Researcher: The target is an HPt (histidine-containing phosphotransfer) domain-containing protein from Rikenellaceae, possibly just one domain of it: MLYDLTELKIYSNGDKEFEADMFQTFLNQTSEFLSKTEYYLLQNNMVEIGRIAHKFKSSVSIFGMAAIRQNLDFIEDACRKNADKDHIEKIYNALKVQIMQVVPQIKAEKKLCLK

The starting design is a 94-residue minibinder: SNVFDRHPEIAEAYPEFQVAILLILRMVKTLRELRAAGGGAEAERIAARLREQMRLFRKAYGEEDREELRELFRKNKEALGVTDEEVDVVLFAN

Folding the sequences together gives this model.
């Protein structure tokens, strides 16, 4: 399972409006992360990819997304070590597959909050 | 809607931390409510968890930028729904 809501549920304490806001905010951040990473890949700006991967880990951790977090760690480490673009792109493509799988799941969780 | 919907300039300033900030603001609100109801062990437990979440957030943001982050919370306190005391004593206590 790509996510775990146990920690979020501790803080939400049944507040479905808060949970829905968190889910939507995560979806917005995820869209921005994908867009920026693809832009920086085109610009060959691996320093910035590493920076945004580092920062995005805080959001995926809140939703218990351990596998996604691990690929963010791999991207950050590869960028820090000046790995070539092909290597970073390969990790990113694997990460993007995971993200594309989790996004509809988070959308479904949001819909359940609103019912 | 949340603070980022109402204040896009704040969302643009912290694009990678919006979820973290919403969690922190929720915990501040919970702690405020528990203290108004008399505090106790649950208030202290939430305060401890909030300190840990702030530590993780400051680490992700950049520890060398701690004062910049504190000033941004103070600057935006009305939009974030926090007081100067909450920023200085709860979120950024040493």
């Amino acid at each position: 399972m790509l996510y775990d809501l146990t920690e979020l549920k501790i803080y939400s304490n049944g507040d479905k409006e808060f949970e829905a806001d968190m889910f939507q905010t995560f979806l917005n951040q995820t869209s921005e992360f994908l867009s920026k990473t693809e832009y920086y890949l085109l610009q060959n700006n691996m320093v910035e990819i590493g920076r945004i991967a580092h920062k995005f880990k805080s959001s995926v951790s809140i939703f218990g997304m351990a596998a996604i977090r691990q690929n963010l760690d791999f991207i950050e480490d590869a960028c820090r070590k000046n790995a070539d673009k092909d290597h970073i792109e390969k990790i990113y493509n694997a990460l993007k597959v995971q993200i594309m799988q989790v996004v509809p799941q988070i959308k479904a969780e949001k819909k359940l909050c609103l019912k | 809607s949340n603070v980022f919907d109402r204040h896009p300039e704040i969302a643009e300033a912290y694009p990678e931390f919006q979820v973290a900030i919403l969690l922190i603001l929720r915990m501040v609100k919970t702690l405020r409510e528990l203290r108004a109801a008399g505090g106790g062990a649950e208030a202290e437990r939430i305060a401890a968890r909030l300190r840990e979440q702030m530590r993780l957030f400051r680490k992700a943001y950049g520890e060398e930028d701690r004062e910049e982050l504190r000033e941004l919370f103070r600057k935006n306190k009305e939009a974030l729904g926090v007081t100067d005391e909450e920023v200085d004593v709860v979120l950024f206590a040493n």

How does it sit?

Modeller: None of these binders has been made or assayed, so all structures and binding effects are predictions. The binder's second helix supplies most of the interface. Its Val19 nestles among target Met22, Phe26, Ile62 and Phe63, its Leu23 lies against target Tyr11 and Ile62, and its Arg26 forms a salt bridge with target Asp15. In the preceding loop, binder Glu16 rests on target Lys55 and makes a backbone hydrogen bond to target Gln29.

Researcher: What happens with the binder swaps Glu16 to Asp and Phe17 to Ala?

Modeller: Predicted binding is reduced, so the start remains the working design. Asp16 keeps the glutamate's contacts, but Ala17 loses the ring's packing against target Lys55, and binder Val19 loses some packing too. The missing ring may be responsible, though neither swap appears alone.

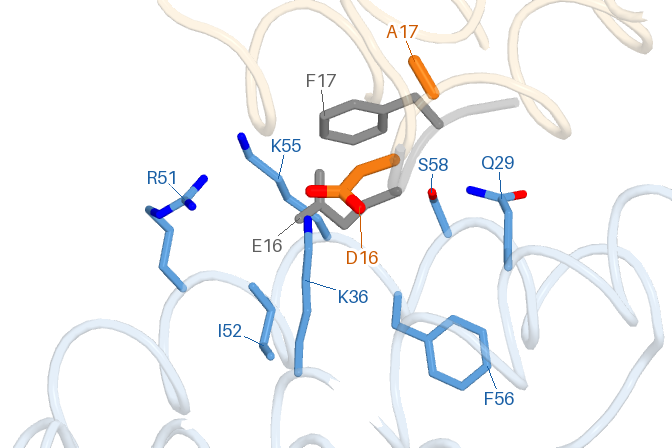
Glu16 to Asp and Phe17 to Ala near target Gln29 and Lys55, with old side chains gray, new ones orange and target residues blue. Only one of the repeated predictions is pictured each time, with dashes for its possible hydrogen bonds; the description keeps to bonds found in a majority of the models.

Researcher: What about Glu16 to Phe with Leu23 to Phe?

Modeller: Predicted affinity rises sharply, and this becomes the working design. Position 16 gives up its backbone hydrogen bond but now reaches target Glu32, Phe33, Lys36 and Ile52 as well as Lys55. Those hydrophobic residues and lysine stems plausibly suit a nonpolar ring. Phe23 keeps the leucine's partners, which points toward Phe16 without proving it.

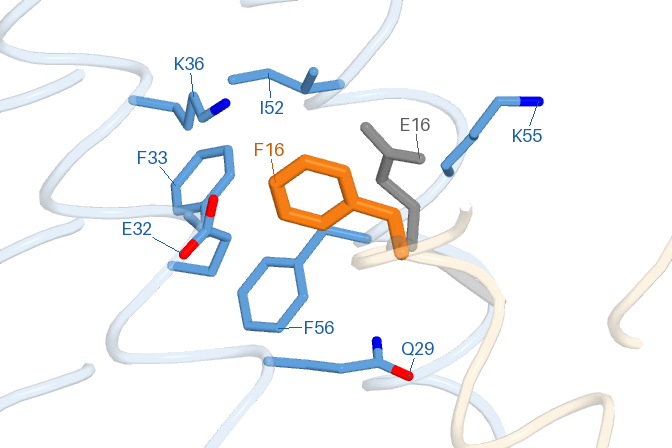
Glu16 to Phe among target Phe33, Lys36, Ile52 and Lys55.

Researcher: And Arg26 to Tyr with Asp65 to Tyr?

Modeller: Predicted binding is essentially unchanged, and neither is kept. Tyr26 replaces the salt bridge to target Asp15 with a hydrogen bond and adds packing against target Tyr11, perhaps an even trade. In the fourth helix, Tyr65 preserves the hydrogen bond to target His54.

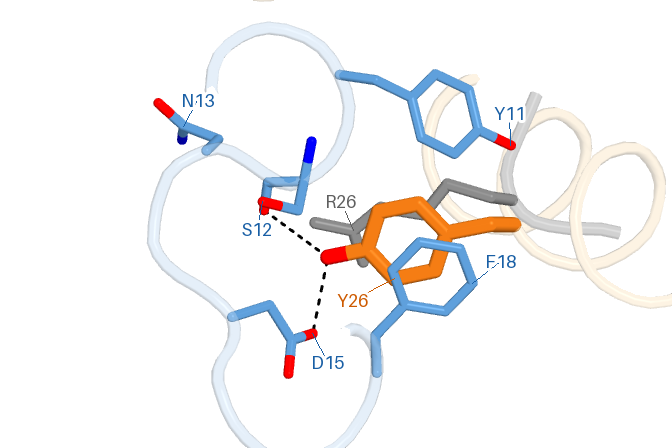
Arg26 to Tyr beside target Tyr11, Asp15 and Phe18.

Researcher: How do Pro15 to Arg and Phe16 to Tyr fare?

Modeller: The pair scores below the working design. Arg15 forms a salt bridge with target Glu32 but sits near the like charge of target Lys36. Tyr16 loses contact with target Phe33 and Lys36. Either charge repulsion or a hydroxyl in a nonpolar site could account for it.

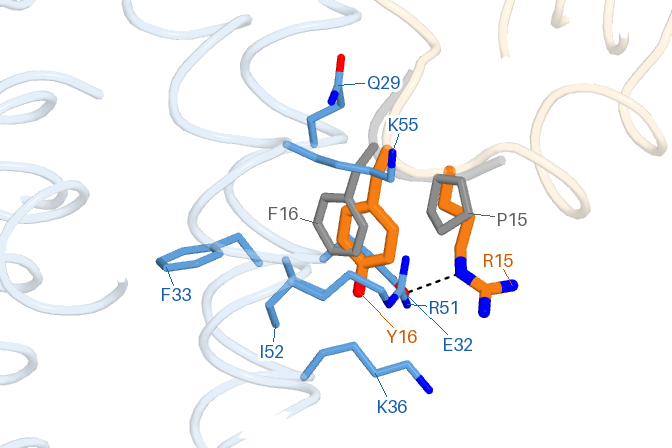
Pro15 to Arg and Phe16 to Tyr near target Glu32, Phe33 and Lys36.

Researcher: What comes of Asn2 to Leu and Ala60 to Tyr?

Modeller: The design scores about level, so it is set aside. Leu2 meets target Asp21, and Tyr60, in the third helix, adds a hydrogen bond to target Glu7. Meanwhile binder Val19 loses target Met22, Ile62 and Phe63, which may cancel those gains.

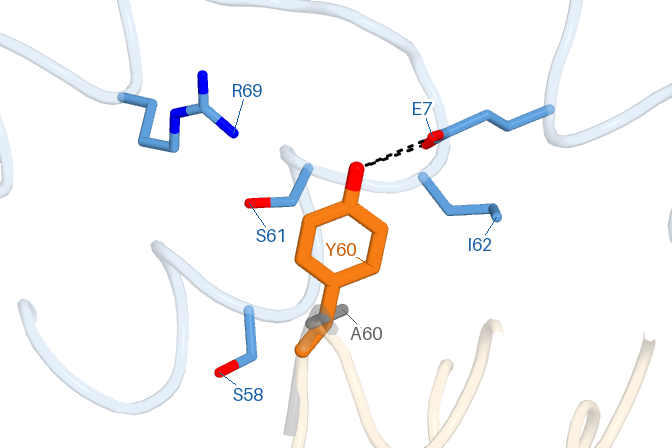
Ala60 to Tyr beside target Glu7, Ser61 and Ile62.

Researcher: And Phe4 to His with Phe16 to Arg?

Modeller: Predicted affinity falls steeply. Position 4 only grazes the target either way. Arg16 finds a salt bridge with target Glu48, but leaves target Phe33 and Lys36 and approaches the positive target Arg51. The likely lesson is that a charge pair cannot replace the ring's packing here.

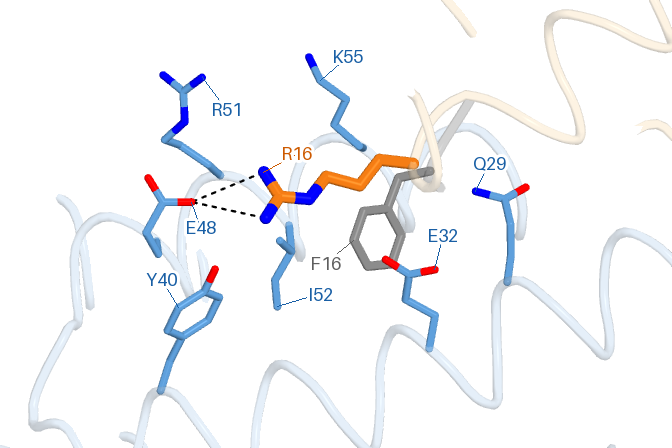
Phe16 to Arg near target Glu48, Arg51 and Ile52.

Researcher: What do Val19 to Tyr and Leu56 to Phe do?

Modeller: They are expected to hurt badly. Tyr19 keeps the valine's neighbors and adds hydrogen bonds to the target backbone, yet binder Leu22 loses target Asp21 and Thr25. In the third helix, Phe56 trades target Ile10 for Tyr11 and Ile62. A large ring may crowd the valine's site, though the contacts alone don't explain so large a drop.

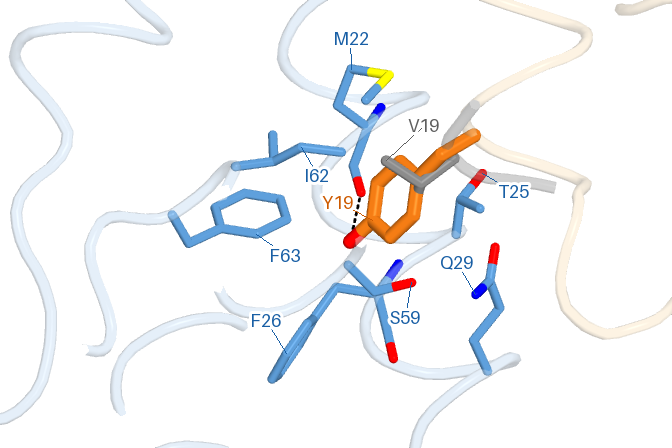
Val19 to Tyr among target Met22, Phe26, Ile62 and Phe63.

Researcher: How about Phe17 to Thr with Lys29 to Arg?

Modeller: That pair is predicted to diminish binding. Thr17 still touches target Lys55, while Arg29 has no lasting partner. The binder shifts, and its Val19 loses both packing and a backbone hydrogen bond with target Gln29. As with the alanine swap, this suggests that Phe17 helps seat the helix.

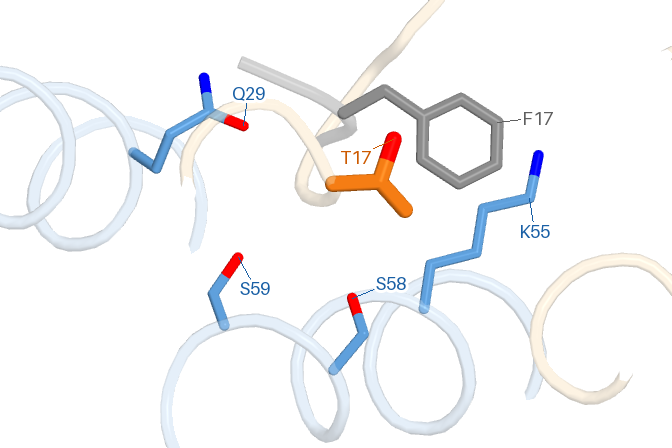
Phe17 to Thr near target Gln29 and Lys55.

Researcher: And Asn2 to Gln with Leu56 to Gln?

Modeller: Predicted affinity holds steady, and the working design stands. Gln2 stays off the target. Gln56 keeps target Glu7 and exchanges target Ile10 for Tyr11, so this position seems to tolerate a polar side chain.

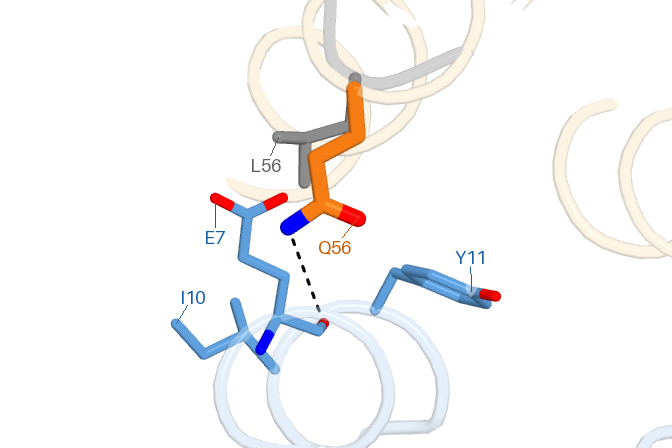
Leu56 to Gln beside target Glu7, Ile10 and Tyr11.

Researcher: What follows from Phe4 to Tyr and Glu52 to Tyr?

Modeller: They are expected to make little difference and are not kept. Position 4 still only brushes target Thr25. Tyr52, in the third helix, adds target Tyr11 to the existing contact with Ile10, without evident benefit.

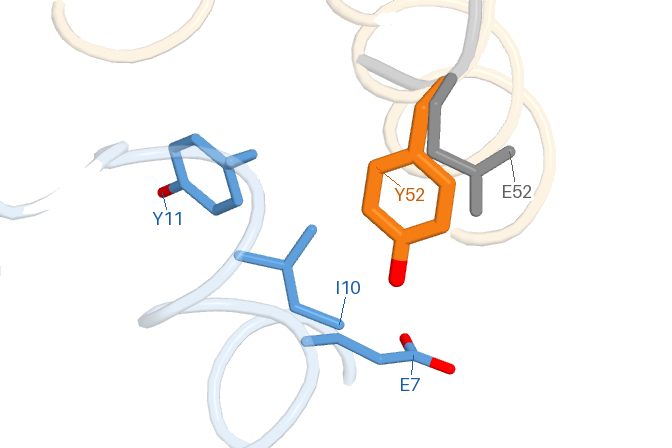
Glu52 to Tyr near target Ile10 and Tyr11.

Researcher: What about Phe23 to Gln with Ala60 to Val?

Modeller: Predicted binding is greatly reduced. Gln23 loses the packing against target Tyr11 and Ile62, and the binder adopts a different pose. Val60 still touches target Ile62 but loses the backbone hydrogen bond to target Ser58. Since position 60 tolerates tyrosine, a polar amide on the hydrophobic patch is the likelier cause, though valine's branching could also strain its helix.

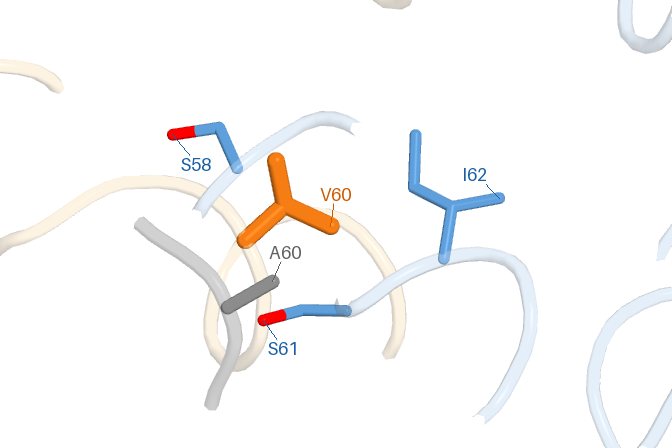
Ala60 to Val beside target Ser58, Ser61 and Ile62.

Researcher: And Phe4 to Leu with Gln18 to Asn?

Modeller: This scores alongside the working design and does not replace it. Leu4 makes no stable contact, and Asn18 loses the backbone hydrogen bond and most of the packing with target Gln29. Binder Phe23 gains target Leu8, Phe18 and Met22, possibly compensating.

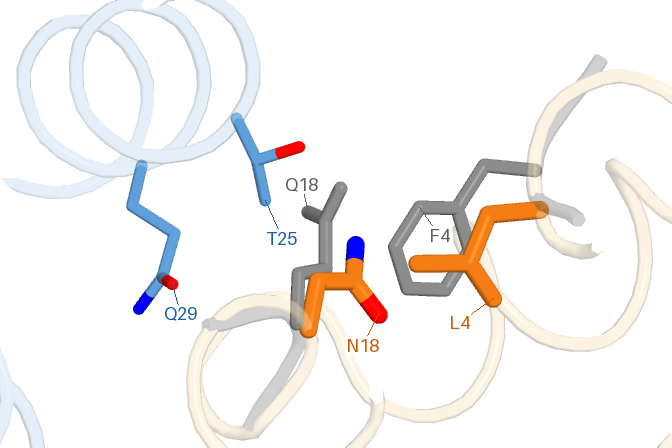
Gln18 to Asn and Phe4 to Leu with target Thr25 and Gln29.

Researcher: How do Leu56 to Tyr and Glu68 to Arg turn out?

Modeller: Predicted affinity falls. Tyr56 comes away from target Glu7 and Ile10, the charge reversal in the fourth helix removes a salt bridge to target Lys55, and the binder shifts. Either the bulkier ring or the new positive charge could be behind it.

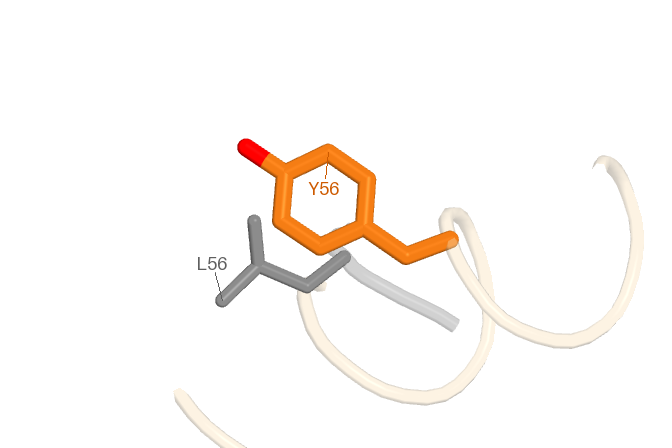
Leu56 to Tyr, with the old binder laid onto the new pose and no target residue near enough to draw.

Researcher: What happens with Phe23 to Leu and Asp88 to Glu?

Modeller: Predicted binding is improved, and both swaps enter the working design. The restored Leu23 keeps target Tyr11 and Ile62 and adds Met22. Binder Phe16 gains target Gln29 and Phe56, and binder Gln53 hydrogen-bonds to the backbone of target Ile10, although binder Val19 sheds some packing. Glu88, in the fifth helix, has no steady partner, so a plausible reading is that the smaller leucine lets the interface settle.

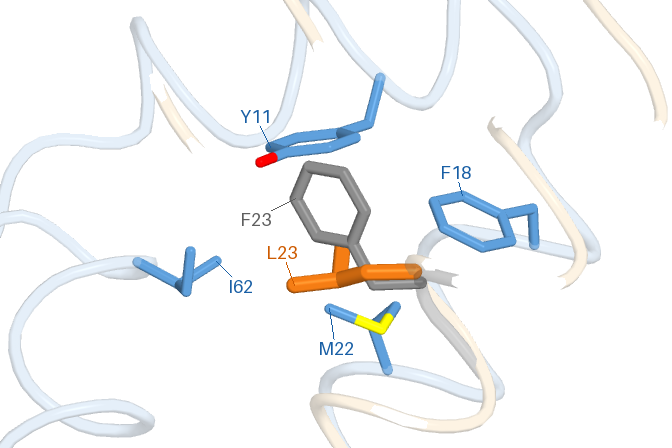
Phe23 to Leu among target Tyr11, Phe18, Met22 and Ile62.

Researcher: And Glu68 to Asp with Val89 to Ala?

Modeller: Predicted binding stays about the same, and neither carries forward. Position 89 is off the interface. The shorter Asp68 loses the salt bridge to target Lys55, which suggests that this bridge contributes little.

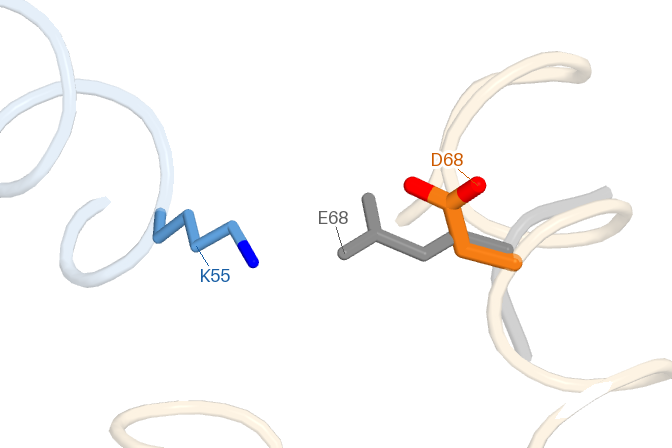
Glu68 to Asp with target Lys55.

Researcher: What about Leu23 to Ile and Lys59 to Tyr?

Modeller: The result scores on a par with the working design, which stays. Ile23 reaches the same target residues as leucine: Tyr11, Met22 and Ile62. Tyr59 gives up a salt bridge to target Glu7 at no apparent net cost.

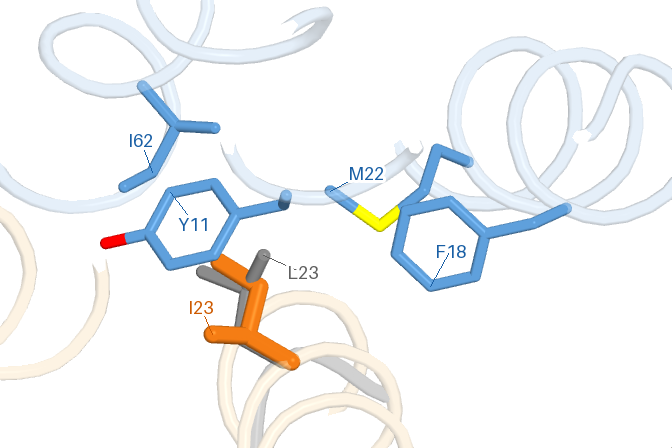
Leu23 to Ile among target Tyr11, Met22 and Ile62.

Researcher: And Leu23 to Ile paired with Glu52 to Asp?

Modeller: Again predicted affinity hardly moves, and nothing is adopted. Ile23 keeps the leucine's partners, while the shorter Asp52 only skims target Ile10. Both isoleucine designs suggest that either aliphatic side chain serves here.

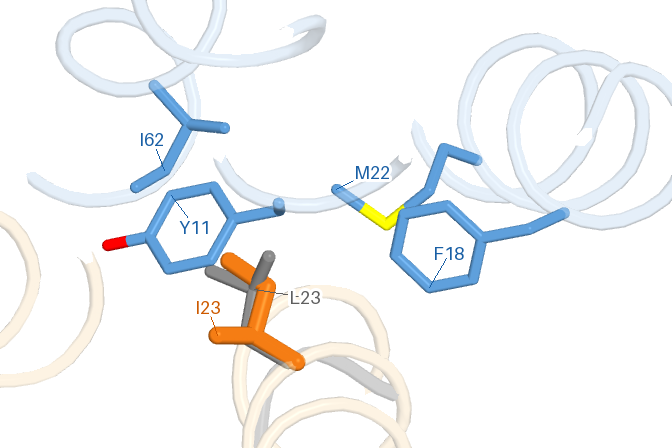
Leu23 to Ile beside target Tyr11, Phe18, Met22 and Ile62.

Researcher: What do Arg26 to Val and Arg49 to Lys do?

Modeller: They are expected neither to help nor to hurt, and are left out. Val26 loses the salt bridge to target Asp15 but still lies against target Tyr11 and Phe18, so that packing may be enough. Lys49 retains only a glancing contact with target Asn13.

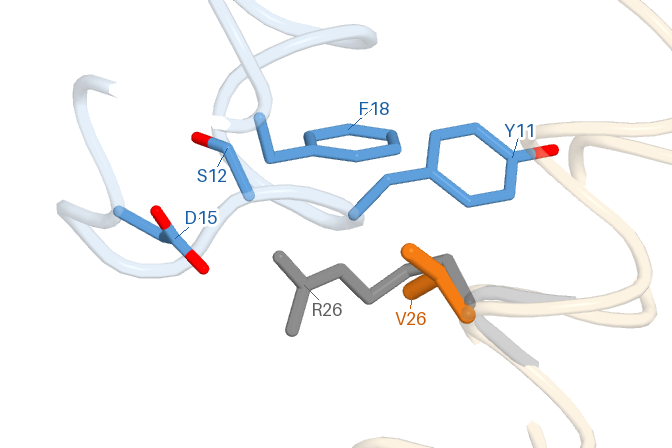
Arg26 to Val near target Tyr11, Asp15 and Phe18.

Researcher: How about Gln18 to Leu with Leu56 to Ile?

Modeller: Predicted binding is effectively unchanged, so the working design stands. Leu18 keeps the hydrogen bond to target Gln29, which uses the binder's backbone and needs no polar side chain. Ile56 touches target Glu7, Ile10 and Tyr11, just as leucine does.

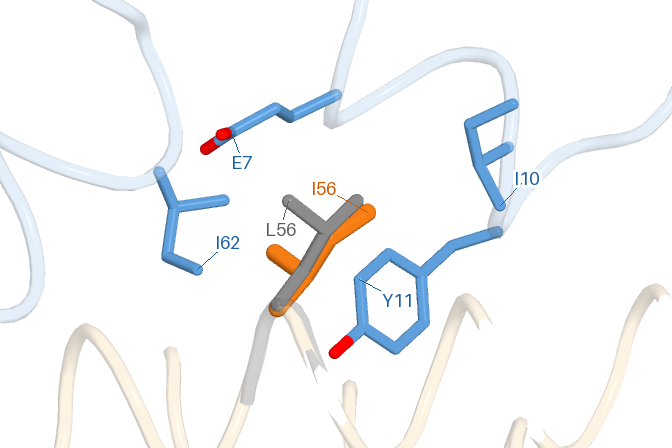
Leu56 to Ile beside target Glu7, Ile10 and Tyr11.

Researcher: Which design comes out best overall?

Modeller: The one that differs from the start only by Glu16 to Phe and Asp88 to Glu, with position 23 back at leucine. It scores far above the start, and its interface is confidently predicted: SNVFDRHPEIAEAYPFFQVAILLILRMVKTLRELRAAGGGAEAERIAARLREQMRLFRKAYGEEDREELRELFRKNKEALGVTDEEVEVVLFAN

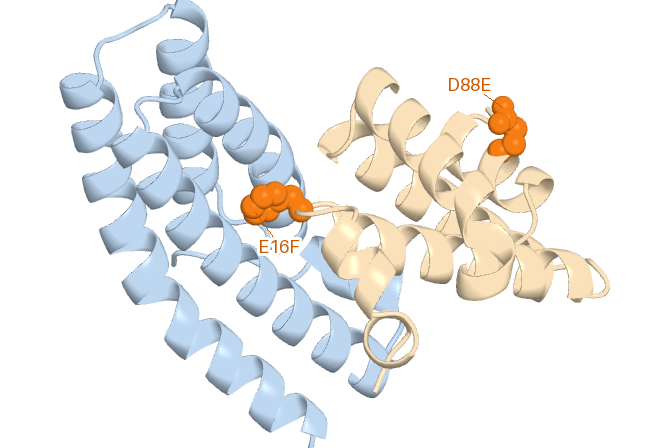
The final complex, with the target pale blue, the binder pale orange, and binder Phe16 and Glu88 as orange spheres.

Researcher: So what does this target want from a binder?

Modeller: Swaps come in pairs here, so individual roles are inferred. Above all, the predictions favor phenylalanine at binder position 16, against target Phe33, Ile52 and Phe56. Along the binder's second helix, they favor keeping Phe17 against target Lys55, a compact Val19 by target Gln29, and leucine or isoleucine at 23 against target Tyr11, Met22 and Ile62.

The salt bridges from binder positions 26, 59 and 68 each appear dispensable, and tyrosines at 26, 52, 60 or 65 bring no predicted gain. Binder position 56 accepts leucine, isoleucine or glutamine, while rings there appear only in lower-scoring designs, as does arginine at 68. The predictions argue against a charged or hydroxyl-bearing side chain at 16, a small one at 17, a bulky one at 19 and a polar one at 23.